Our target was a protein-tyrosine-phosphatase from Gammaproteobacteria: MPSGRPSVLFVCLGNICRSPTAEAVFRQKAKDAGLSCKIDSAGTHGYHIGKAPDKRSQEVGKARGYNFKGIQCRRVAKEDFTTFDYILAMDASNLDNLKAKAEEKYPDKTFTNMHLFLDFAESETKEVPDPYYGGRKGFELVLDLIEQASDGLIAHIRQQAR

We started from this nanobody, numbered sequentially along its chain: QVQLVESGGGLVQPGGSLRLSCAASGFTFVIYRMNWVRQPPGKGLEWVSGINFFGNSKTYADSVEGRFTIIRDNDKKMVYLQMTSLKTEDTAVYYCARYIKRFGGRYEFHEGQGTQVTVSS

Here is the predicted structure of the unmutated complex.
């Protein structure tokens, strides 16, 4: 990290529910911790490019004080693999797609910056579940997991800067 | 502060029933899978049952399957173990517990103080 400013990209399938929520939550928590980070989110698929985050995700996040202003869906770009120190997938399918794209676009490079986001959470849960079928409680669960993983990621970043 | 407080144990005759309760506080309950484990007299801990965070997946040790039912209530932050057809070999201290994941992939098992179940004629 030659700049000294950590960079974090959150990735899910559509970049409309889980990864925009992670972006909004982490942005606020990093700000509260005094940690200057480059923060973005993207999708492995392009179905929703240009759209704002899902209204249900925004509703539950705003109720906790998180700000979604300016977040628009985009697809993962080739440049993301060399730009971001942390590329954090919401689930195993997202991670597999990221690894496949990295191998396709950079066949001569090995990347070590791609992880499951919940690797940074204390909970043993490995994946951020799709909230669609869980109703409001599902969106709240997604927020709870993202908050814990965000706290863990901030602690990890601070430990690495020593 | 993190607490798991078990209750509901006691003395019961073989064939009897008991319901154990576990009150959780000080952590985000819904994001943890919850477990019951037990320690029979003079033996180590053995896993009894587990339940995922929505309660839609429940697992049991072979020795208790069909007799014990695990239940969670996320609104009240409670875990229960409904025990029926109790046997003398079910005598143990029962603990409610969760796993904590540490960086580097190491898991730590955290339990409460336990509640004694004694099955005796």
């Amino acid at each position: 990290m030659p700049s000294g400013r950590p960079s974090v990209l959150f990735v899910c399938l559509g970049n409309i529910c889980r990864s925009p929520t992670a972006e909004a939550v982490f942005r606020q928590k990093a700000k509260d911790a005094g940690l200057s980070c480059k923060i973005d989110s993207a999708g492995t698929h392009g179905y929703h490019i240009g759209k704002a985050p899902d209204k249900r995700s925004q509703e539950v996040g705003k109720a906790r004080g998180y700000n979604f202003k300016g977040i628009q869906c985009r697809r993962v770009a080739k440049e993301d693999f060399t730009t971001f120190d942390y590329i954090l997938a919401m689930d195993a399918s997202n991670l597999d797609n990221l690894k496949a794209k990295a191998e396709e676009k950079y066949p001569d490079k090995t990347f070590t910056n791609m992880h499951l986001f919940l690797d940074f959470a204390e909970s043993e849960t490995k994946e951020v579940p799709d909230p669609y079928y869980g109703g409001r409680k599902g969106f709240e669960l997604v927020l709870d997991l993202i908050e814990q993983a965000s706290d863990g990621l901030i602690a990890h970043i601070r430990q690495q800067a020593r | 502060q993190v607490q798991l407080v078990e209750s509901g144990g006691g003395l019961v005759q073989p064939g009897g029933s008991l319901r154990l309760s576990c009150a959780a506080s000080g952590f985000t309950f819904v994001i943890y899978r919850m477990n019951w484990v037990r320690q029979p007299p003079g033996k180590g801990l053995e896993w009894v049952s587990g339940i995922n965070f929505f309660g839609n997946s429940k697992t049991y040790a072979d020795s208790v399957e069909g007799r014990f039912t695990i239940i969670r209530d996320n609104d009240k932050k409670m875990v229960y173990l409904q025990m029926t057809s109790l046997k003398t070999e079910d005598t143990a201290v029962y603990y409610c517990a969760r796993y904590i994941k540490r960086f580097g992939g190491r898991y730590e098992f955290h339990e409460g103080q336990g509640t004694q179940v004694t099955v005796s004629s």

Every structure and outcome here came from computer predictions of the interface, not from measurements at the bench.

## Round 1: Y32→S and K101→V

We began with Y32→S and K101→V. The binder's Y32 had hydrogen-bonded to target E122 and Q148, and K101 to the target backbone at L118, E122 and S123. The pair ranked far worse than the starting design, which remained our reference, the best design so far. No reliable binding arrangement emerged, perhaps because the shorter side chains could not reach the same partners.

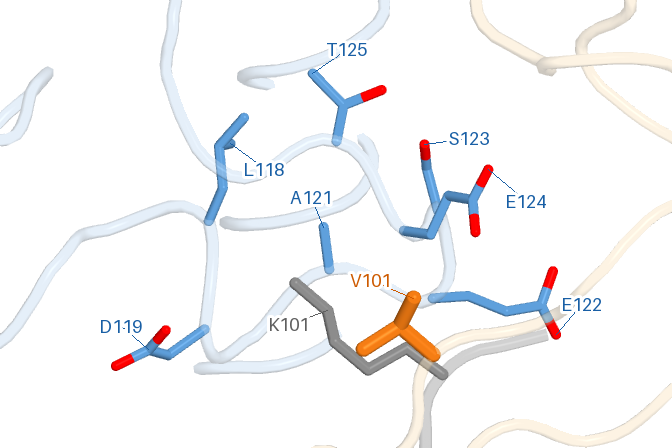
K101→V, overlaid on the earlier pose near target L118, E122 and S123, with the old side chain gray, the new one orange and target residues blue. These views use one predicted model apiece and draw its polar contacts as dashes; the text follows the consensus of the predictions, so the two can differ.

## Round 2: F53→H and Y107→L

Next came F53→H and Y107→L. F53 had rested against target T125 and L141, and Y107 against E124. Predicted binding was far stronger, and both substitutions entered the reference.

H53 gave up L141 but hydrogen-bonded to T125, which a phenylalanine ring cannot do, while L107 still touched E124. Elsewhere, the binder's R33 and R102 lost their salt bridges. The new hydrogen bond may have helped, though we could not separate the two substitutions.

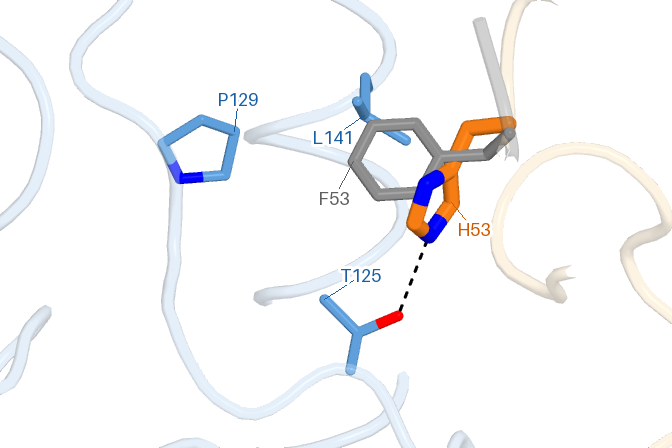
F53→H beside target T125, P129 and L141.

## Round 3: V30→I and I31→V

V30→I and I31→V moved a methyl group between neighbors. V30 had touched target L141, while I31 nestled among S123, D144, L145 and Q148. This variant scored below the reference. I30 added a contact with D144, and V31 kept its backbone hydrogen bonds but stopped packing against S123 and Q148. Valine probably filled that site less completely.

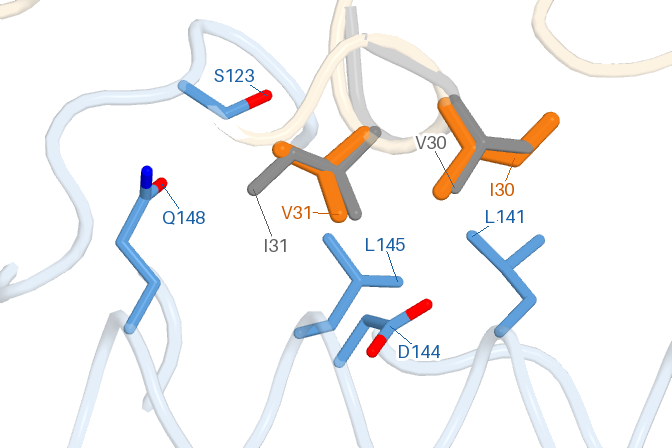
V30→I and I31→V among target S123, L141, D144, L145 and Q148.

## Round 4: H53→I and K101→N

With H53→I and K101→N, we replaced the histidine bonded to target T125 and the lysine bonded to the backbone of L118, E122 and S123. The result ranked far worse and could not be placed confidently on the target. Isoleucine's side chain cannot hydrogen-bond, and asparagine is much shorter than lysine, so either could have been responsible.

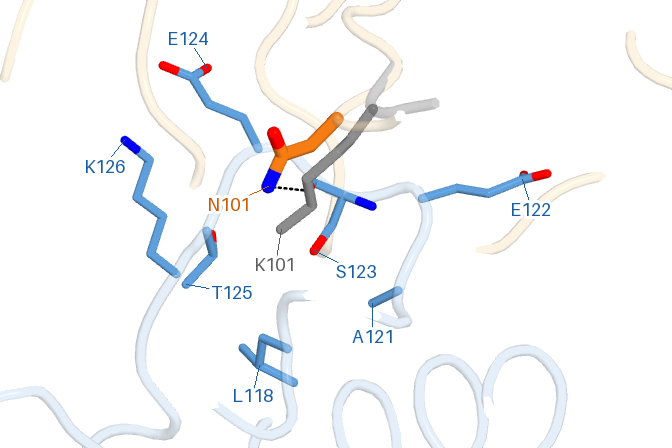
K101→N near target L118, E122 and S123.

## Round 5: R98→Y and L107→V

R98→Y changed an arginine salt-bridged to target E122, and L107→V shortened the leucine lying against E124. Predicted binding was far weaker, with no dependable model of the complex. Losing a positive charge beside this acidic loop was one plausible cause.

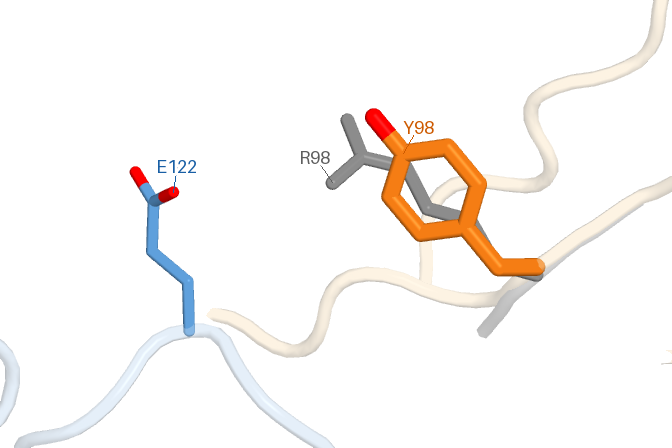
R98→Y beside target E122.

## Round 6: Y32→D and K101→L

Y32→D and K101→L returned to the tyrosine bonded to target E122 and Q148 and the lysine holding the target backbone. They scored far below the reference, and the binder's position became uncertain. Aspartate may have been repelled by E122, while leucine had no amino group to offer backbone carbonyls.

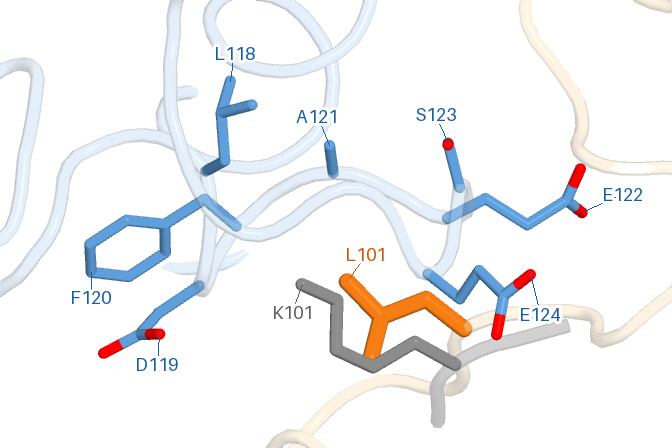
K101→L, overlaid on the earlier pose near target L118, E122 and S123.

## Round 7: R33→I and I100→N

Here the substitutions were R33→I and I100→N. R33 had only grazed target E124, whereas I100 leaned on E122. The variant ranked far worse, leaving no trustworthy contacts to inspect. Lost packing at position 100 or lost charge at position 33 might have mattered.

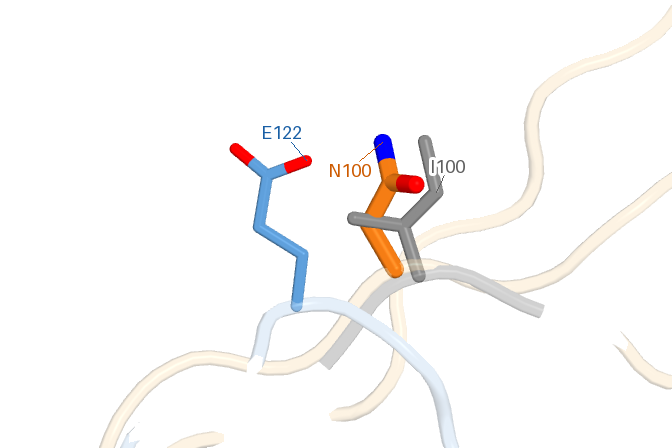
I100→N beside target E122.

## Round 8: N56→D and F109→L

N56→D and F109→L altered two binder residues that made no consistent contact with the target. This design ranked better and became the reference, carrying both substitutions forward. Neither new residue engaged the target steadily either, so the contacts did not explain the gain.

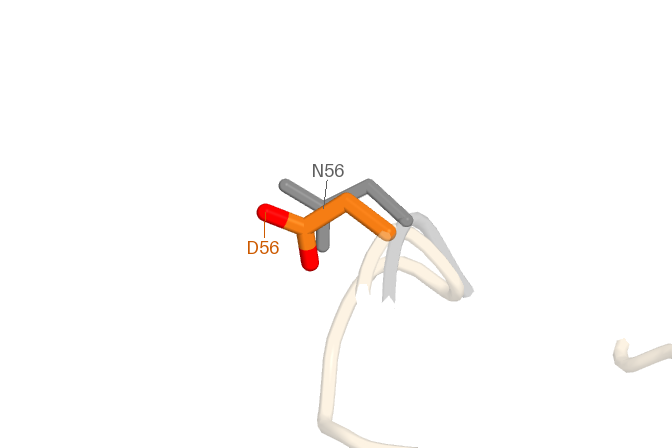
N56→D, with no target residue close enough to draw.

## Round 9: Y99→R and I100→L

Then came Y99→R and I100→L, at residues that had packed against target E124 and E122, respectively. Predicted binding weakened greatly, and no convincing complex formed. You might have expected arginine to suit those glutamates, but the shapes of the original side chains may have counted for more than added charge.

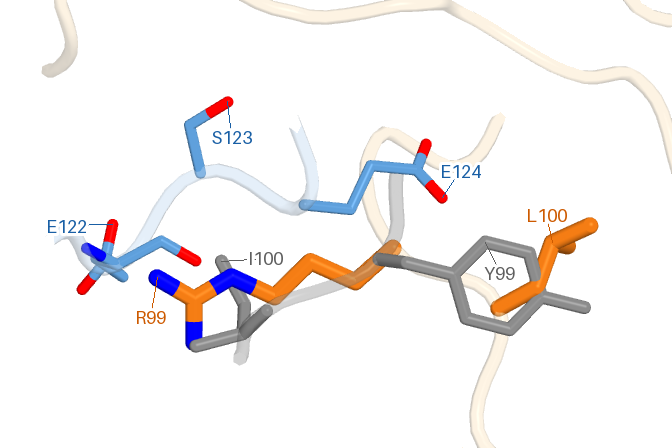
Y99→R and I100→L, overlaid on the earlier pose along target E122, S123 and E124.

## Round 10: R33→F and K101→H

R33→F replaced the arginine brushing target E124, and K101→H the lysine bonded to the backbone of L118, E122 and S123. The pair scored far below the reference.

F33 settled against E124. H101 touched D119 and bonded to the backbone of A121, E122 and S123, but no longer L118, and the binder's I31 and Y32 lost some packing. Histidine possibly lacked the reach to hold the original arrangement.

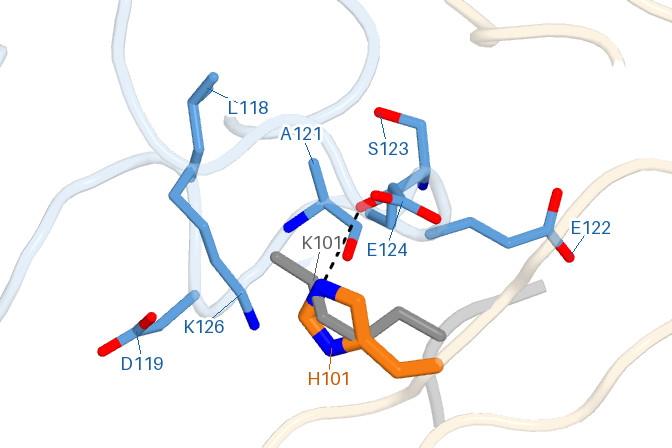
K101→H among target L118, D119, A121, E122 and S123.

## Round 11: F103→L and L107→D

We turned to F103→L and L107→D. In the reference, F103 had no lasting target contact, and L107 lay against target E124. The variant ranked far worse. Although L103 met target D119 and F120, and the binder's R33 regained its salt bridge, D107 sat close to E124. Repulsion between those negative charges was the likeliest explanation.

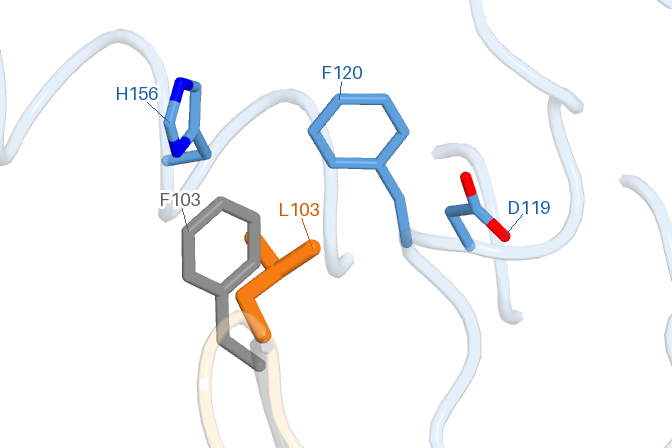
F103→L near target D119, F120 and H156.

## Round 12: I31→L and H53→I

I31→L reshaped the side chain tucked among target S123, D144, L145 and Q148, while H53→I replaced T125's hydrogen-bond partner. Predicted binding fell far short of the reference.

L31 lost its backbone hydrogen bonds to S123 and T125, and I53 traded T125 for L141. The binder's F54, Y99 and L107 lost contacts too. This suggested a binder still touching the target helix but slipping from the loop.

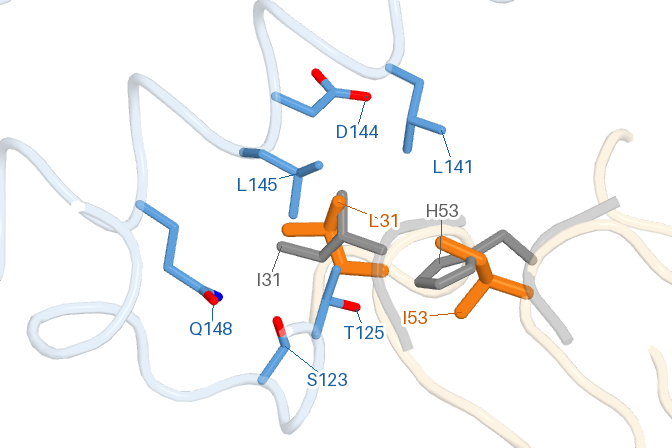
I31→L and H53→I near target S123, T125, L141 and L145.

## Round 13: K101→Y and L107→I

K101→Y put a ring where lysine had bonded to the target backbone, and L107→I moved the branch point of the side chain against target E124. Together they scored far below the reference, with no clear docking geometry. A bulky tyrosine may not have followed lysine's slender, flexible path.

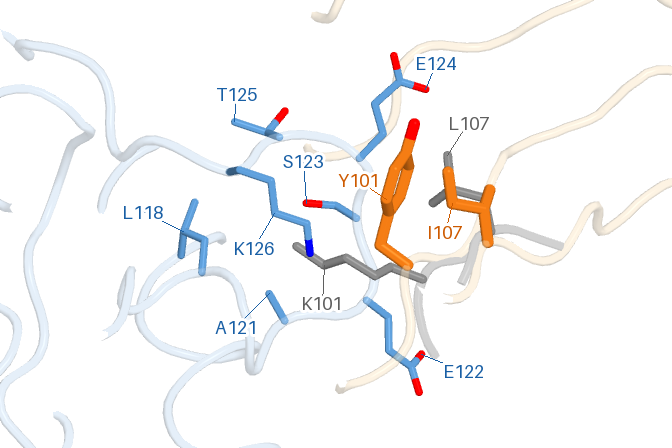
K101→Y and L107→I near target L118, E122, S123 and E124.

## Round 14: F54→Q and R98→H

This round paired F54→Q with R98→H. F54 had covered target K137 and L141, and R98 had formed the salt bridge to E122. The design ranked far worse, and its placement was unresolved. Glutamine offers less hydrophobic surface and histidine is mostly uncharged, so both interactions could have suffered.

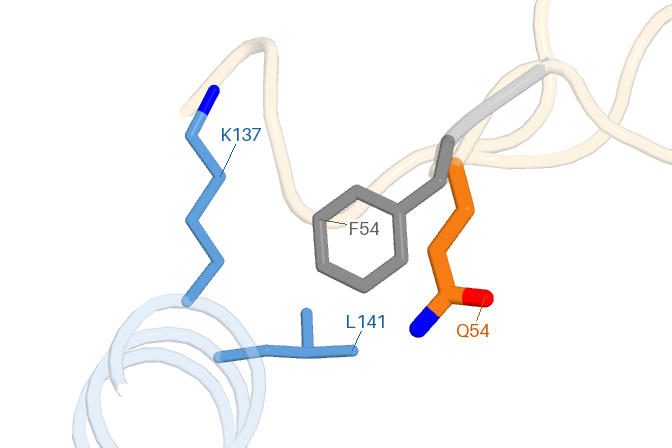
F54→Q, overlaid on the earlier pose beside target K137 and L141.

## Round 15: I31→Y and K101→W

I31→Y and K101→W enlarged the residue seated against target D144, L145 and Q148 and the one bonded to the backbone around E122. Predicted binding was much weaker, and the modelled complex was unreliable. Large rings may have crowded either site.

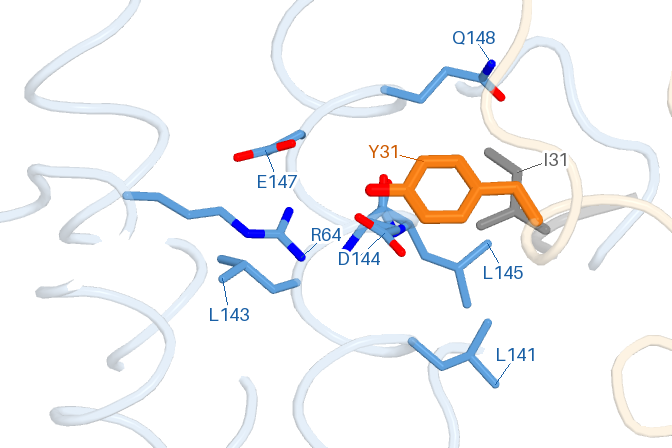
I31→Y, overlaid on the earlier pose near target D144, L145 and Q148.

## Round 16: Y32→Q and Y99→K

Y32→Q and Y99→K replaced two tyrosines, the first bonded to target E122 and Q148, the second resting on E124. The variant scored far below the reference and found no well-defined position. Both new side chains could hydrogen-bond, so the missing ingredient may have been the rings' shape and packing.

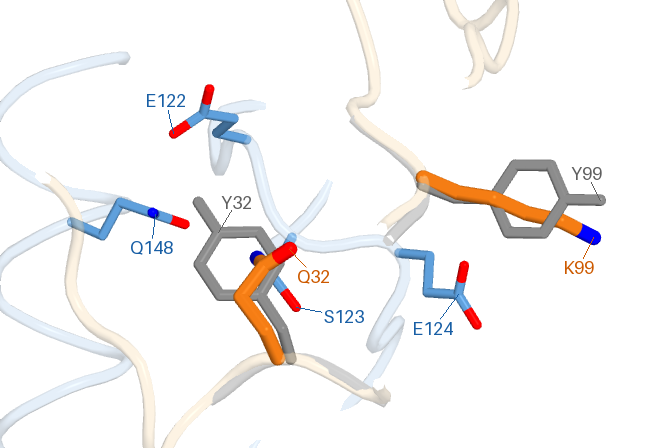
Y32→Q and Y99→K near target E122, S123, E124 and Q148.

## What the predictions favored

The best design was the reference from round 8, which carried F53→H, N56→D, Y107→L and F109→L. It ranked far better than the start, and its interface was predicted with confidence.

Here was its sequence: QVQLVESGGGLVQPGGSLRLSCAASGFTFVIYRMNWVRQPPGKGLEWVSGINHFGDSKTYADSVEGRFTIIRDNDKKMVYLQMTSLKTEDTAVYYCARYIKRFGGRLELHEGQGTQVTVSS

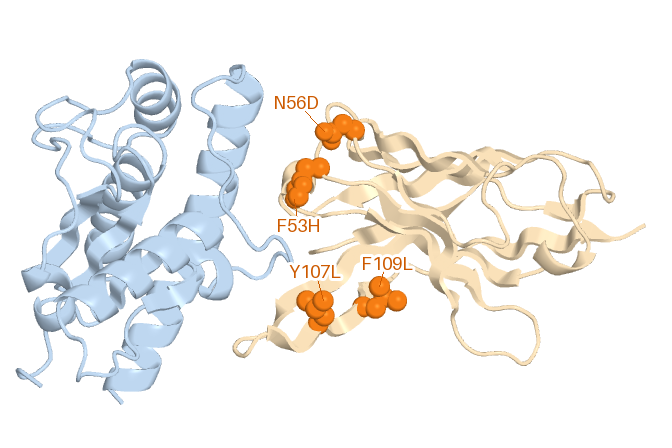
The whole final complex, with the target pale blue, the binder pale orange and side chains that differ from the start as orange spheres.

So what did this target want? Because substitutions always came in pairs, each position's preference remained an inference.

Along the target's acidic loop, E122 to T125, the predictions favored a long, flexible K101 bonding to the backbone, a positive R98 opposite E122, and a hydrogen-bonding H53 beside T125. Uncharged Y99, I100 and L107 packed against the glutamates. The binder's branched I31 and aromatic Y32 linked that loop to the neighboring target helix, where hydrophobic V30 and F54 covered L141.

The predictions disfavored designs that replaced K101 or Y32, changed the size or branching of I31, removed R98's charge, or put an acid beside target E124. Variants adding positive charge at binder position 99 also ranked far worse. Overall, the favored binder combined well-placed hydrogen bonds to the loop with snug packing on the helix.